# Binding an arginine loop and its neighbouring helix on a HicA toxin

An arginine on a loop is the most distinctive residue at this site, offering both a positive charge and a long stem to lean on. The target is the toxin component of a bacterial HicA family toxin-antitoxin system, and the binder is an antibody Fv. Nothing here is measured: every structure and outcome is a computed prediction.

Target: MSKWDKLLTRICALQKDIRFDELCKVLESYGYEMKTPKSGSSHCTFRKSGCRPITIPKHEPIKKVYVEMVKQIVESEAINDENLS

Starting design: VH: QVQLVQSGAEVKKPGSSVKVSCKASGYTFTDGQINWVRQAPGQGLEYLGIIVPRVDYTNYNEKFKGRVTITADKSTSTAYMELSSLRSEDTAVYYCARENLPIKRLDDDIYVWGQGTMVTVSS VL: DVVMTQSPLSLPVTLGQPASISCRSSQSHLDDDGAAYLYWFQQRPGQSPRRLIYQVSYRDSGVPDRFSGSGSGTDFTLKISRVEAEDVGVYYCMQEFLFINTFGQGTKLEIK

Here is the predicted structure of the unmutated complex.
Amino acid sequence: MSKWDKLLTRICALQKDIRFDELCKVLESYGYEMKTPKSGSSHCTFRKSGCRPITIPKHEPIKKVYVEMVKQIVESEAINDENLS
Amino acid sequence: QVQLVQSGAEVKKPGSSVKVSCKASGYTFTDGQINWVRQAPGQGLEYLGIIVPRVDYTNYNEKFKGRVTITADKSTSTAYMELSSLRSEDTAVYYCARENLPIKRLDDDIYVWGQGTMVTVSS
Amino acid sequence: DVVMTQSPLSLPVTLGQPASISCRSSQSHLDDDGAAYLYWFQQRPGQSPRRLIYQVSYRDSGVPDRFSGSGSGTDFTLKISRVEAEDVGVYYCMQEFLFINTFGQGTKLEIK
Repeated sequence: MSKWDKLLTRICALQKDIRFDELCKVLESYGYEMKTPKSGSSHCTFRKSGCRPITIPKHEPIKKVYVEMVKQIVESEAINDENLS
Repeated sequence: QVQLVQSGAEVKKPGSSVKVSCKASGYTFTDGQINWVRQAPGQGLEYLGIIVPRVDYTNYNEKFKGRVTITADKSTSTAYMELSSLRSEDTAVYYCARENLPIKRLDDDIYVWGQGTMVTVSS
Repeated sequence: DVVMTQSPLSLPVTLGQPASISCRSSQSHLDDDGAAYLYWFQQRPGQSPRRLIYQVSYRDSGVPDRFSGSGSGTDFTLKISRVEAEDVGVYYCMQEFLFINTFGQGTKLEIK
């Protein structure tokens, strides 16, 4: 099982130790573009055309509600890939 | 169709508590989130807080200093808002409003309000 | 603490004329594009509110195209290109940040 597959498994299990940079990597891999305010912001916003923007605070530990947002994206895109195949 | 039906009007004395219910239908309850908003007579909208039933997450407007408690019962698809230590200035119409979880598609987003619940606080 | 400030608070408009409502946030939680969880709601007399605009500029389903939203950073505008009698009511902007919503004071639109 790759480090990538292990990360997705941890996110989908809503693990409490998910880091901010891990969520960023996953969102970016699903086509979200990170939009960082110009200085010192406590959060980052992620955008994808046709989707609601997602704002995640940088402060760890990351609350379950934000990990759930990313989990929903992972699960939704897996369904879409099956349909496109 | 997505529908929120709230409990009936209530008259309360200062210092007591009120619990307003909001029964949701027309969608899978854990696919949405419920906001609570109030409106005093002749006044604007004031935000109370939110519940995300999928993960039992709540967040509250700090103004209410722990007087507000929002809960949900997934088995009945019902959200509740309880406000304690009532004062006359808490007299308002209390609304619940449902929106999609943030990750849903923009063109599928459904934002629906309940009919409102009048709560009157008087001696 | 986010404060949303609307102007004007009262807006008498001649039927068929344009209307414009401003909303300003006391804090910029937004990125460089100014895109935000910024919404506009309409409350007709005696009714529950309804959403008109989400994410600054997107109209909700069933909202006439005479309504448009714009803005970025801390400054946002709702425009009605030609006011109709059914547009009477109170308009609220709302900013969402990290699951907390903040409403503006409301702008009462009336036909004069």

Numbering is sequential along each chain. Binder residues are marked VH or VL, and unmarked ones, such as that arginine, Arg52, are the target's. Each step tests a swap against the working design, the best variant so far.

## The light chain's side of the interface

Q: VL Tyr37 lies against Pro53 and Thr55 and hydrogen-bonds to the backbone from Pro53 to Thr55. Is VL Tyr37Asn predicted to bind worse than the starting design?

A: No, better, and it becomes the working design. The asparagine makes no lasting contact, and Arg52 loses its bonds to VH Glu99 and VH Asn100 while nearing the like-charged VL Arg51. These contacts do not explain the gain.

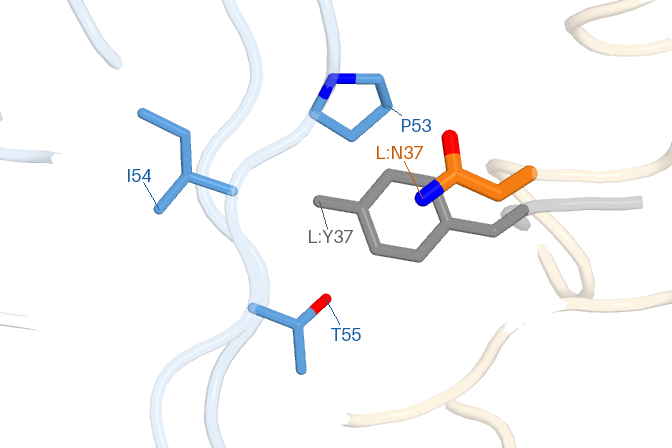
VL Tyr37Asn beside Pro53, Ile54 and Thr55, with the old side chain gray, the new one orange and target residues blue. Here and below, any dashes link polar atoms that lie close in one sampled model; the text counts only contacts that most of the models share.

Q: VL Gln55 only grazes Arg52 and Pro53. Where does VL Gln55Glu stand in predicted binding?

A: Level with the working design, so it is not kept. The glutamate rests on Pro53 but forms no salt bridge with Arg52, which may be why its charge adds nothing.

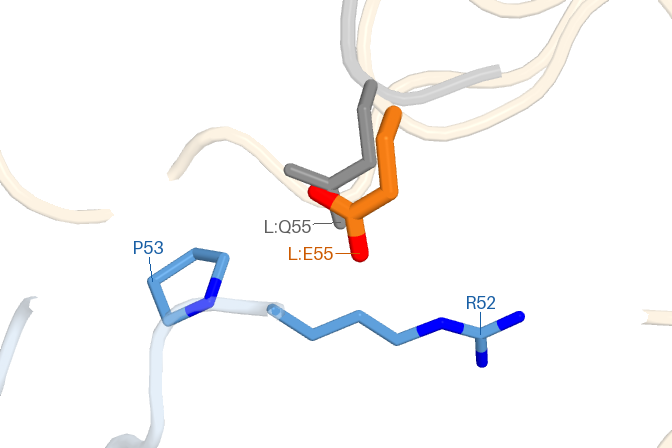
VL Gln55Glu with the target's Arg52 and Pro53.

Q: VL Phe99 sits against Val65, Tyr66 and Met69 on the target's helix. Is VL Phe99Trp likely to reinforce the interaction?

A: No, it is predicted to undermine it severely, and phenylalanine stays. Tryptophan meets the same residues, but the binder shifts, parting VH Val52 from Val65 and VL Asp33 from Arg47 even as bonds to Arg52 return. The larger ring probably does not fit the original arrangement.

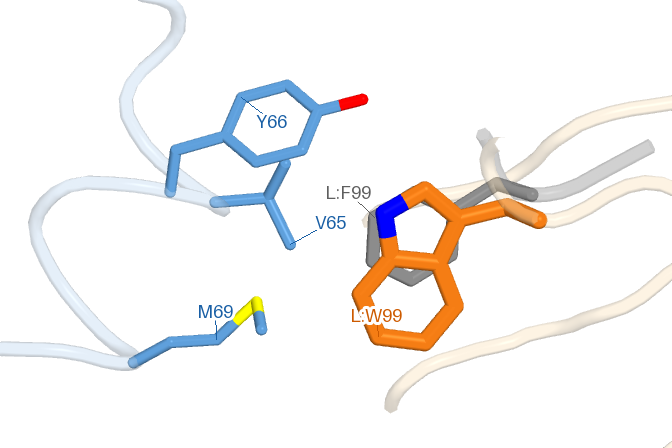
VL Phe99Trp with the target's Val65, Tyr66 and Met69.

## The heavy-chain loops along the helix

Q: VH Lys104, in CDR-H3, makes only glancing contact with Arg52. Is VH Lys104Leu expected to bind worse than the working design?

A: No, better, and the swap carries forward. Leucine merely brushes Gln72, so the benefit plausibly comes from removing a positive charge near Arg52.

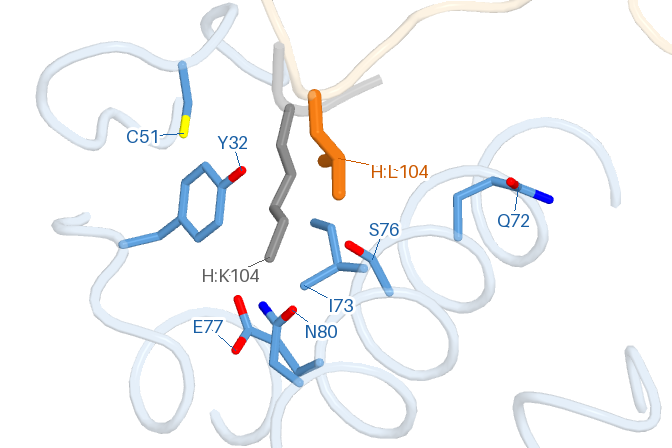
VH Lys104Leu amid target residues including Cys51, Gln72, Ile73 and Ser76.

Q: VH Leu101 has no stable contact with the target. Where does VH Leu101Phe stand in modelled binding?

A: Ahead, and it joins the working design. The ring lies across Val65, Glu68 and Met69, apparently covering helix surface that leucine cannot reach. Further along CDR-H3, VH Ile103 now meets Arg52, VH Leu104 forms a backbone hydrogen bond with it, and VH Arg105 meets Gly50.

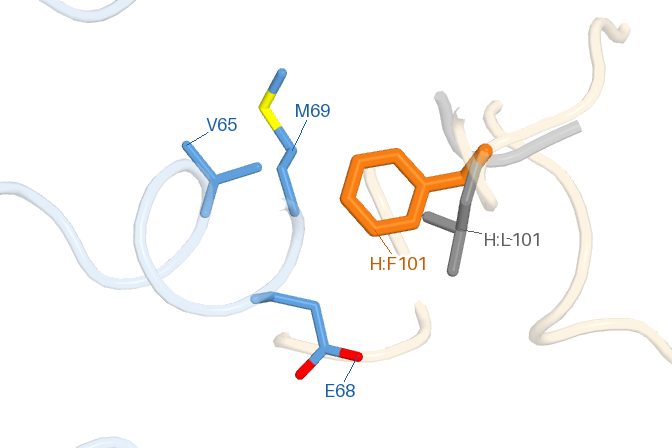
VH Leu101Phe with the target's Val65, Glu68 and Met69.

Q: VH Tyr57, in CDR-H2, leans on Val65. Is VH Tyr57Ile likely to strengthen binding?

A: No, predicted binding is far weaker, so tyrosine remains. Isoleucine hardly reaches Val65, and VH Val52 loses its hold there too, among other rearrangements. A broad ring seems to cover this valine as a shorter, branched chain cannot.

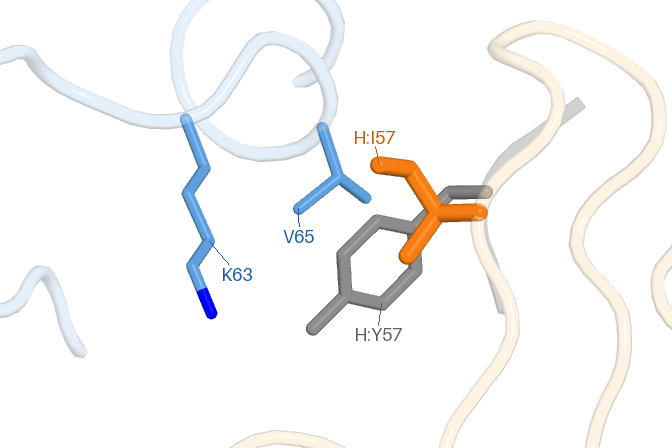
VH Tyr57Ile with the target's Lys63 and Val65.

Q: VH Ile103 rests against Arg52. Is VH Ile103Met predicted to bind worse?

A: No, the two are comparable, and isoleucine stays. Methionine also rests against Arg52, suggesting that either nonpolar chain does the same job.

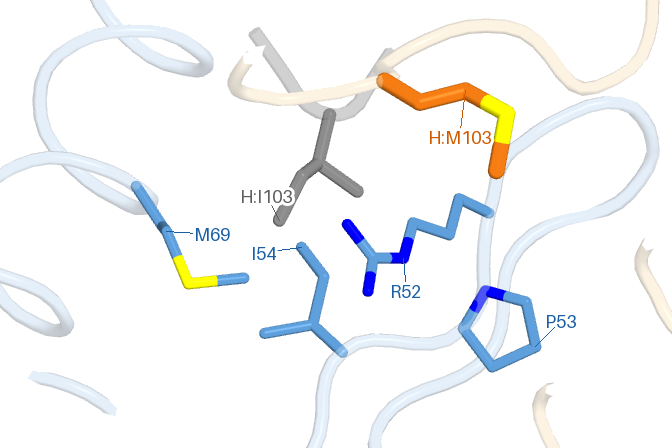
VH Ile103Met with the target's Arg52, Pro53, Ile54 and Met69.

Q: VH Val55 nestles against Lys64, Val65 and Glu68. Where does VH Val55Ala fall in computed binding?

A: Behind the working design, so it is dropped. Alanine retains Val65 and Glu68 but loses Lys64, and VH Phe101 slips off Val65. New contacts with Gln72 apparently cannot offset the thinner packing.

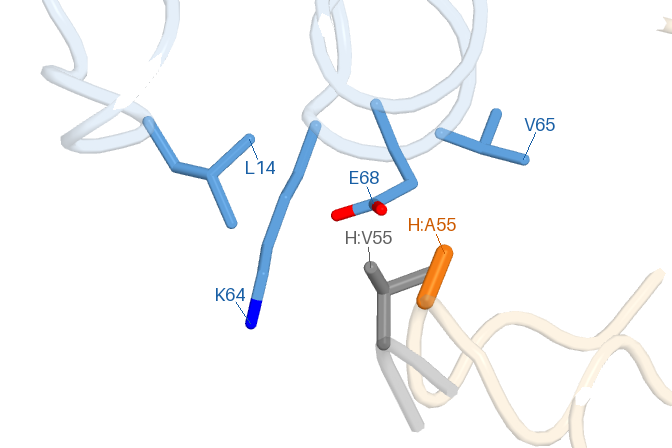
VH Val55Ala with the target's Leu14, Lys64, Val65 and Glu68.

## Around the charges of Arg52 and Glu68

Q: VL Tyr39 just brushes Arg52. Is VL Tyr39Gln likely to reinforce the interaction?

A: No, it is expected to leave it as is, and the swap is not adopted. Glutamine has no persistent target contact, so the ring's light touch probably matters little.

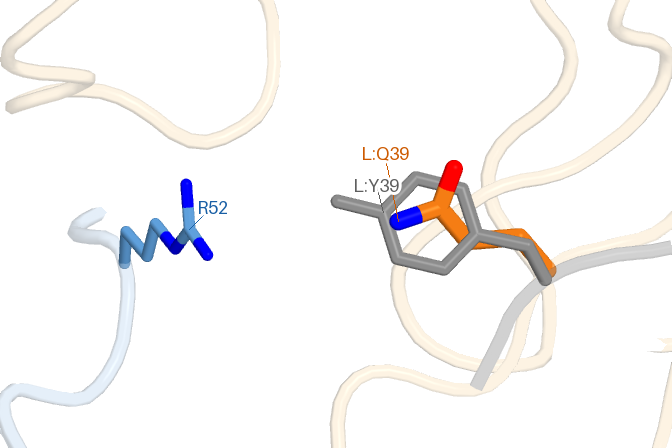
VL Tyr39Gln with the target's Arg52.

Q: VH Arg54 lies against Glu68 and forms a salt bridge with it. Is VH Arg54Tyr predicted to bind worse?

A: Yes, worse, and arginine stays. Tyrosine still touches Glu68 and hydrogen-bonds to Lys71, while Arg52 gains polar partners elsewhere. The lost charge pair seems to be worth more than these additions.

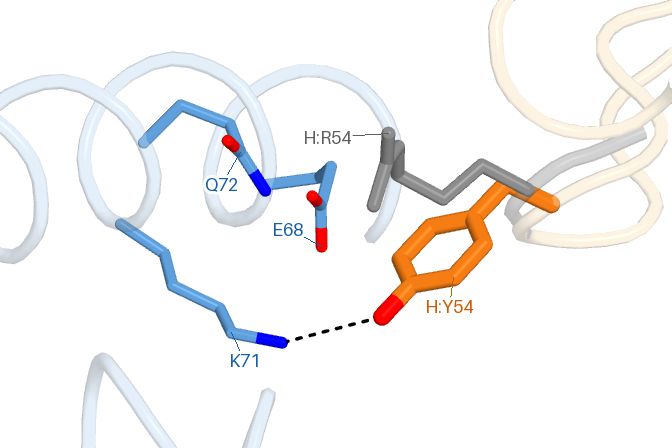
VH Arg54Tyr with the target's Glu68, Lys71 and Gln72.

Q: VH Leu104 holds Arg52 backbone to backbone. Where does VH Leu104Gln stand in predicted binding?

A: Level, so leucine remains. Glutamine keeps that hydrogen bond, adds others to Ser76 and the Gln72 backbone, and touches Ile73. The new bonds may only repay the cost of taking polar groups out of water.

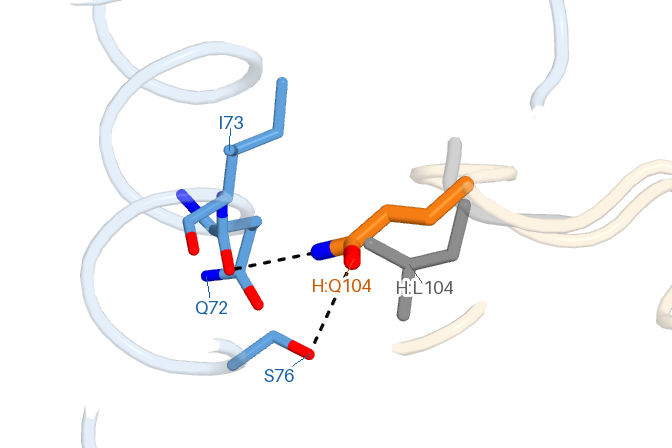
VH Leu104Gln with the target's Gln72, Ile73 and Ser76.

Q: VH Ile103 still leans on Arg52. Is VH Ile103Thr likely to tighten the interaction?

A: No, modelled binding is about the same, and the working design stands. Threonine meets Ile54, Met69 and Ile73 and hydrogen-bonds to the Met69 backbone, while its neighbours lose contacts with Gly50, Cys51 and Arg52. Gains and losses appear to cancel.

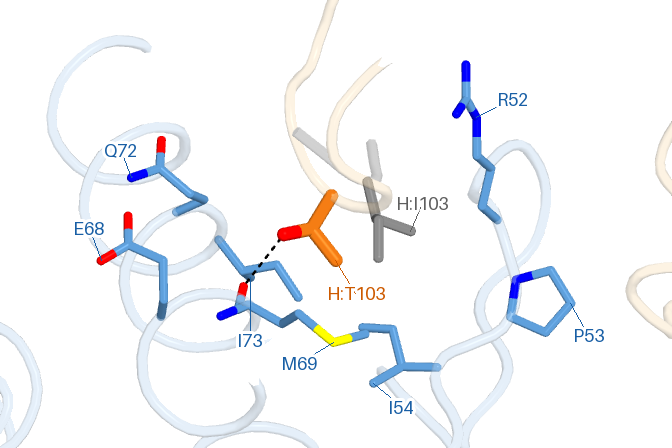
VH Ile103Thr amid target residues including Arg52, Ile54, Met69 and Ile73.

## CDR-L3 beside Tyr66

Q: VL Phe99 contacts Val65, Tyr66 and Met69. Is VL Phe99Tyr expected to bind worse?

A: No, they are comparable, and phenylalanine is retained. Tyrosine keeps Val65 and Tyr66, though not Met69. Taken with the tryptophan result, this suggests room for a hydroxyl but not for a fused ring.

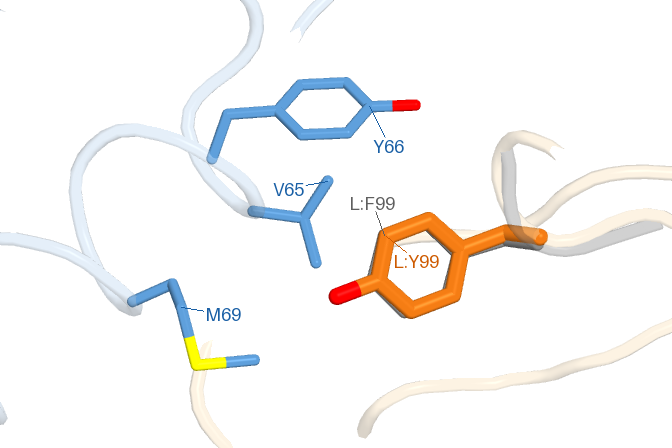
VL Phe99Tyr with the target's Val65, Tyr66 and Met69.

Q: VL Leu98 covers Thr55, Pro57 and Tyr66. Where does VL Leu98Asp rank in predicted binding?

A: Behind, so leucine stays. Aspartate gains a salt bridge with Lys63 and a hydrogen bond to Tyr66, but the packing disappears and CDR-H3 loses contacts with Gly50 and Arg52. This patch probably prefers nonpolar cover.

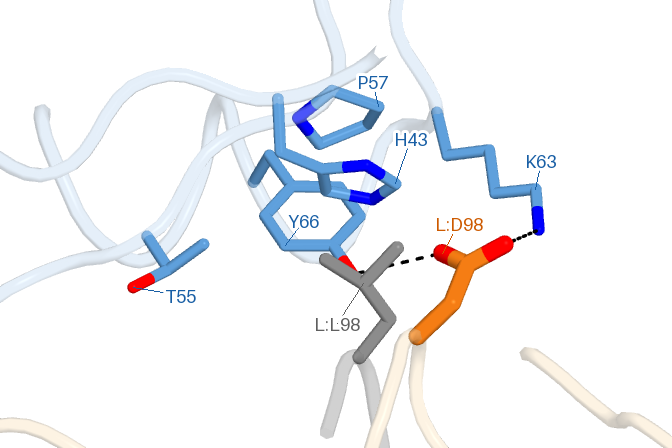
VL Leu98Asp with the target's His43, Thr55, Pro57, Lys63 and Tyr66.

## The backbone of the arginine loop

Q: VH Leu104 bonds to Arg52 through its main chain. Is VH Leu104Thr likely to reinforce binding?

A: No, the prediction is about the same, and leucine is kept. The backbone bond survives. Since threonine and glutamine both match leucine, the earlier gain here more likely reflects losing lysine's charge than adding a greasy side chain.

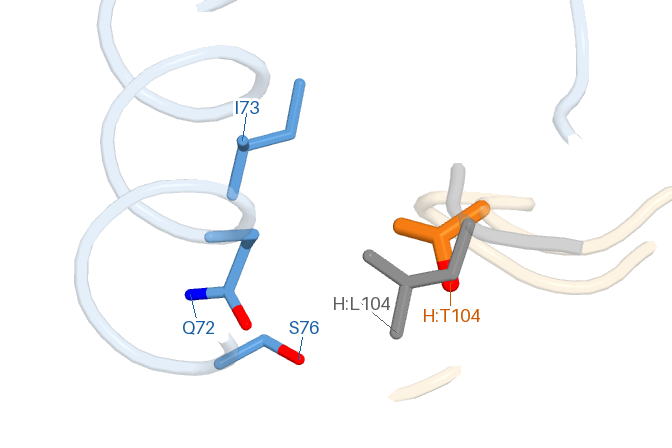
VH Leu104Thr with the target's Gln72, Ile73 and Ser76.

Q: VH Leu106 lies along Gly50, Cys51 and Arg52, with a backbone hydrogen bond to Gly50. Is VH Leu106Tyr predicted to bind worse?

A: No, it is comparable, and the working design is unchanged. Tyrosine loses Cys51 but keeps Gly50, Arg52 and the backbone bond, which may explain the tolerance.

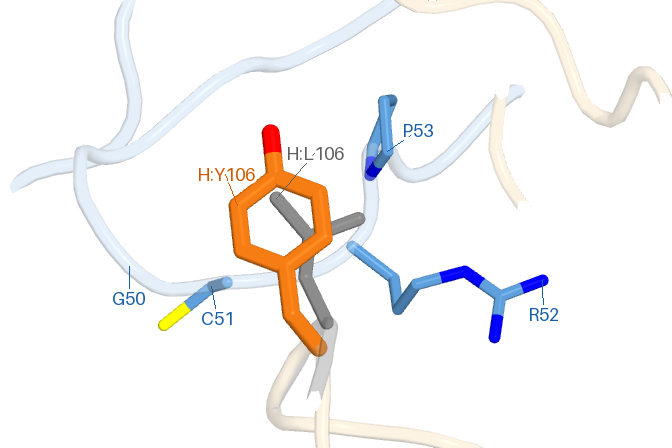
VH Leu106Tyr with the target's Gly50, Cys51, Arg52 and Pro53.

## The whole interface

The best variant in the series carries VL Tyr37Asn + VH Lys104Leu + VH Leu101Phe. It is predicted to bind far better than the start, with a confidently modelled interface.

Final design: VH: QVQLVQSGAEVKKPGSSVKVSCKASGYTFTDGQINWVRQAPGQGLEYLGIIVPRVDYTNYNEKFKGRVTITADKSTSTAYMELSSLRSEDTAVYYCARENFPILRLDDDIYVWGQGTMVTVSS VL: DVVMTQSPLSLPVTLGQPASISCRSSQSHLDDDGAANLYWFQQRPGQSPRRLIYQVSYRDSGVPDRFSGSGSGTDFTLKISRVEAEDVGVYYCMQEFLFINTFGQGTKLEIK

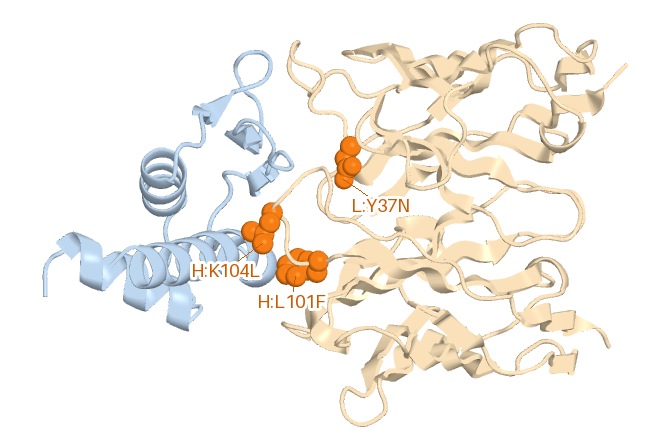
The final complex, with the target pale blue, the binder pale orange and side chains that differ from the start as orange spheres.

On the helix, the predictions favor well-fitted aromatic rings around Val65: VH Tyr57, VH Phe101, and phenylalanine or tyrosine at VL 99. VH Val55 fills out this packing, VH Arg54 supplies a positive charge for Glu68, and VL Leu98 gives Thr55, Pro57 and Tyr66 nonpolar cover.

At the arginine loop, the favored design pairs Arg52 with VL Glu96 and makes backbone bonds from VH 104 and VH 106. Side chains there and at VH 103 have more freedom, although the predictions prefer an uncharged residue at VH 104 and, nearby, asparagine over tyrosine at VL 37.

They argue against tryptophan at VL 99, smaller residues at VH 55 and VH 57, and trading the Glu68 salt bridge or the VL Leu98 packing for new polar contacts.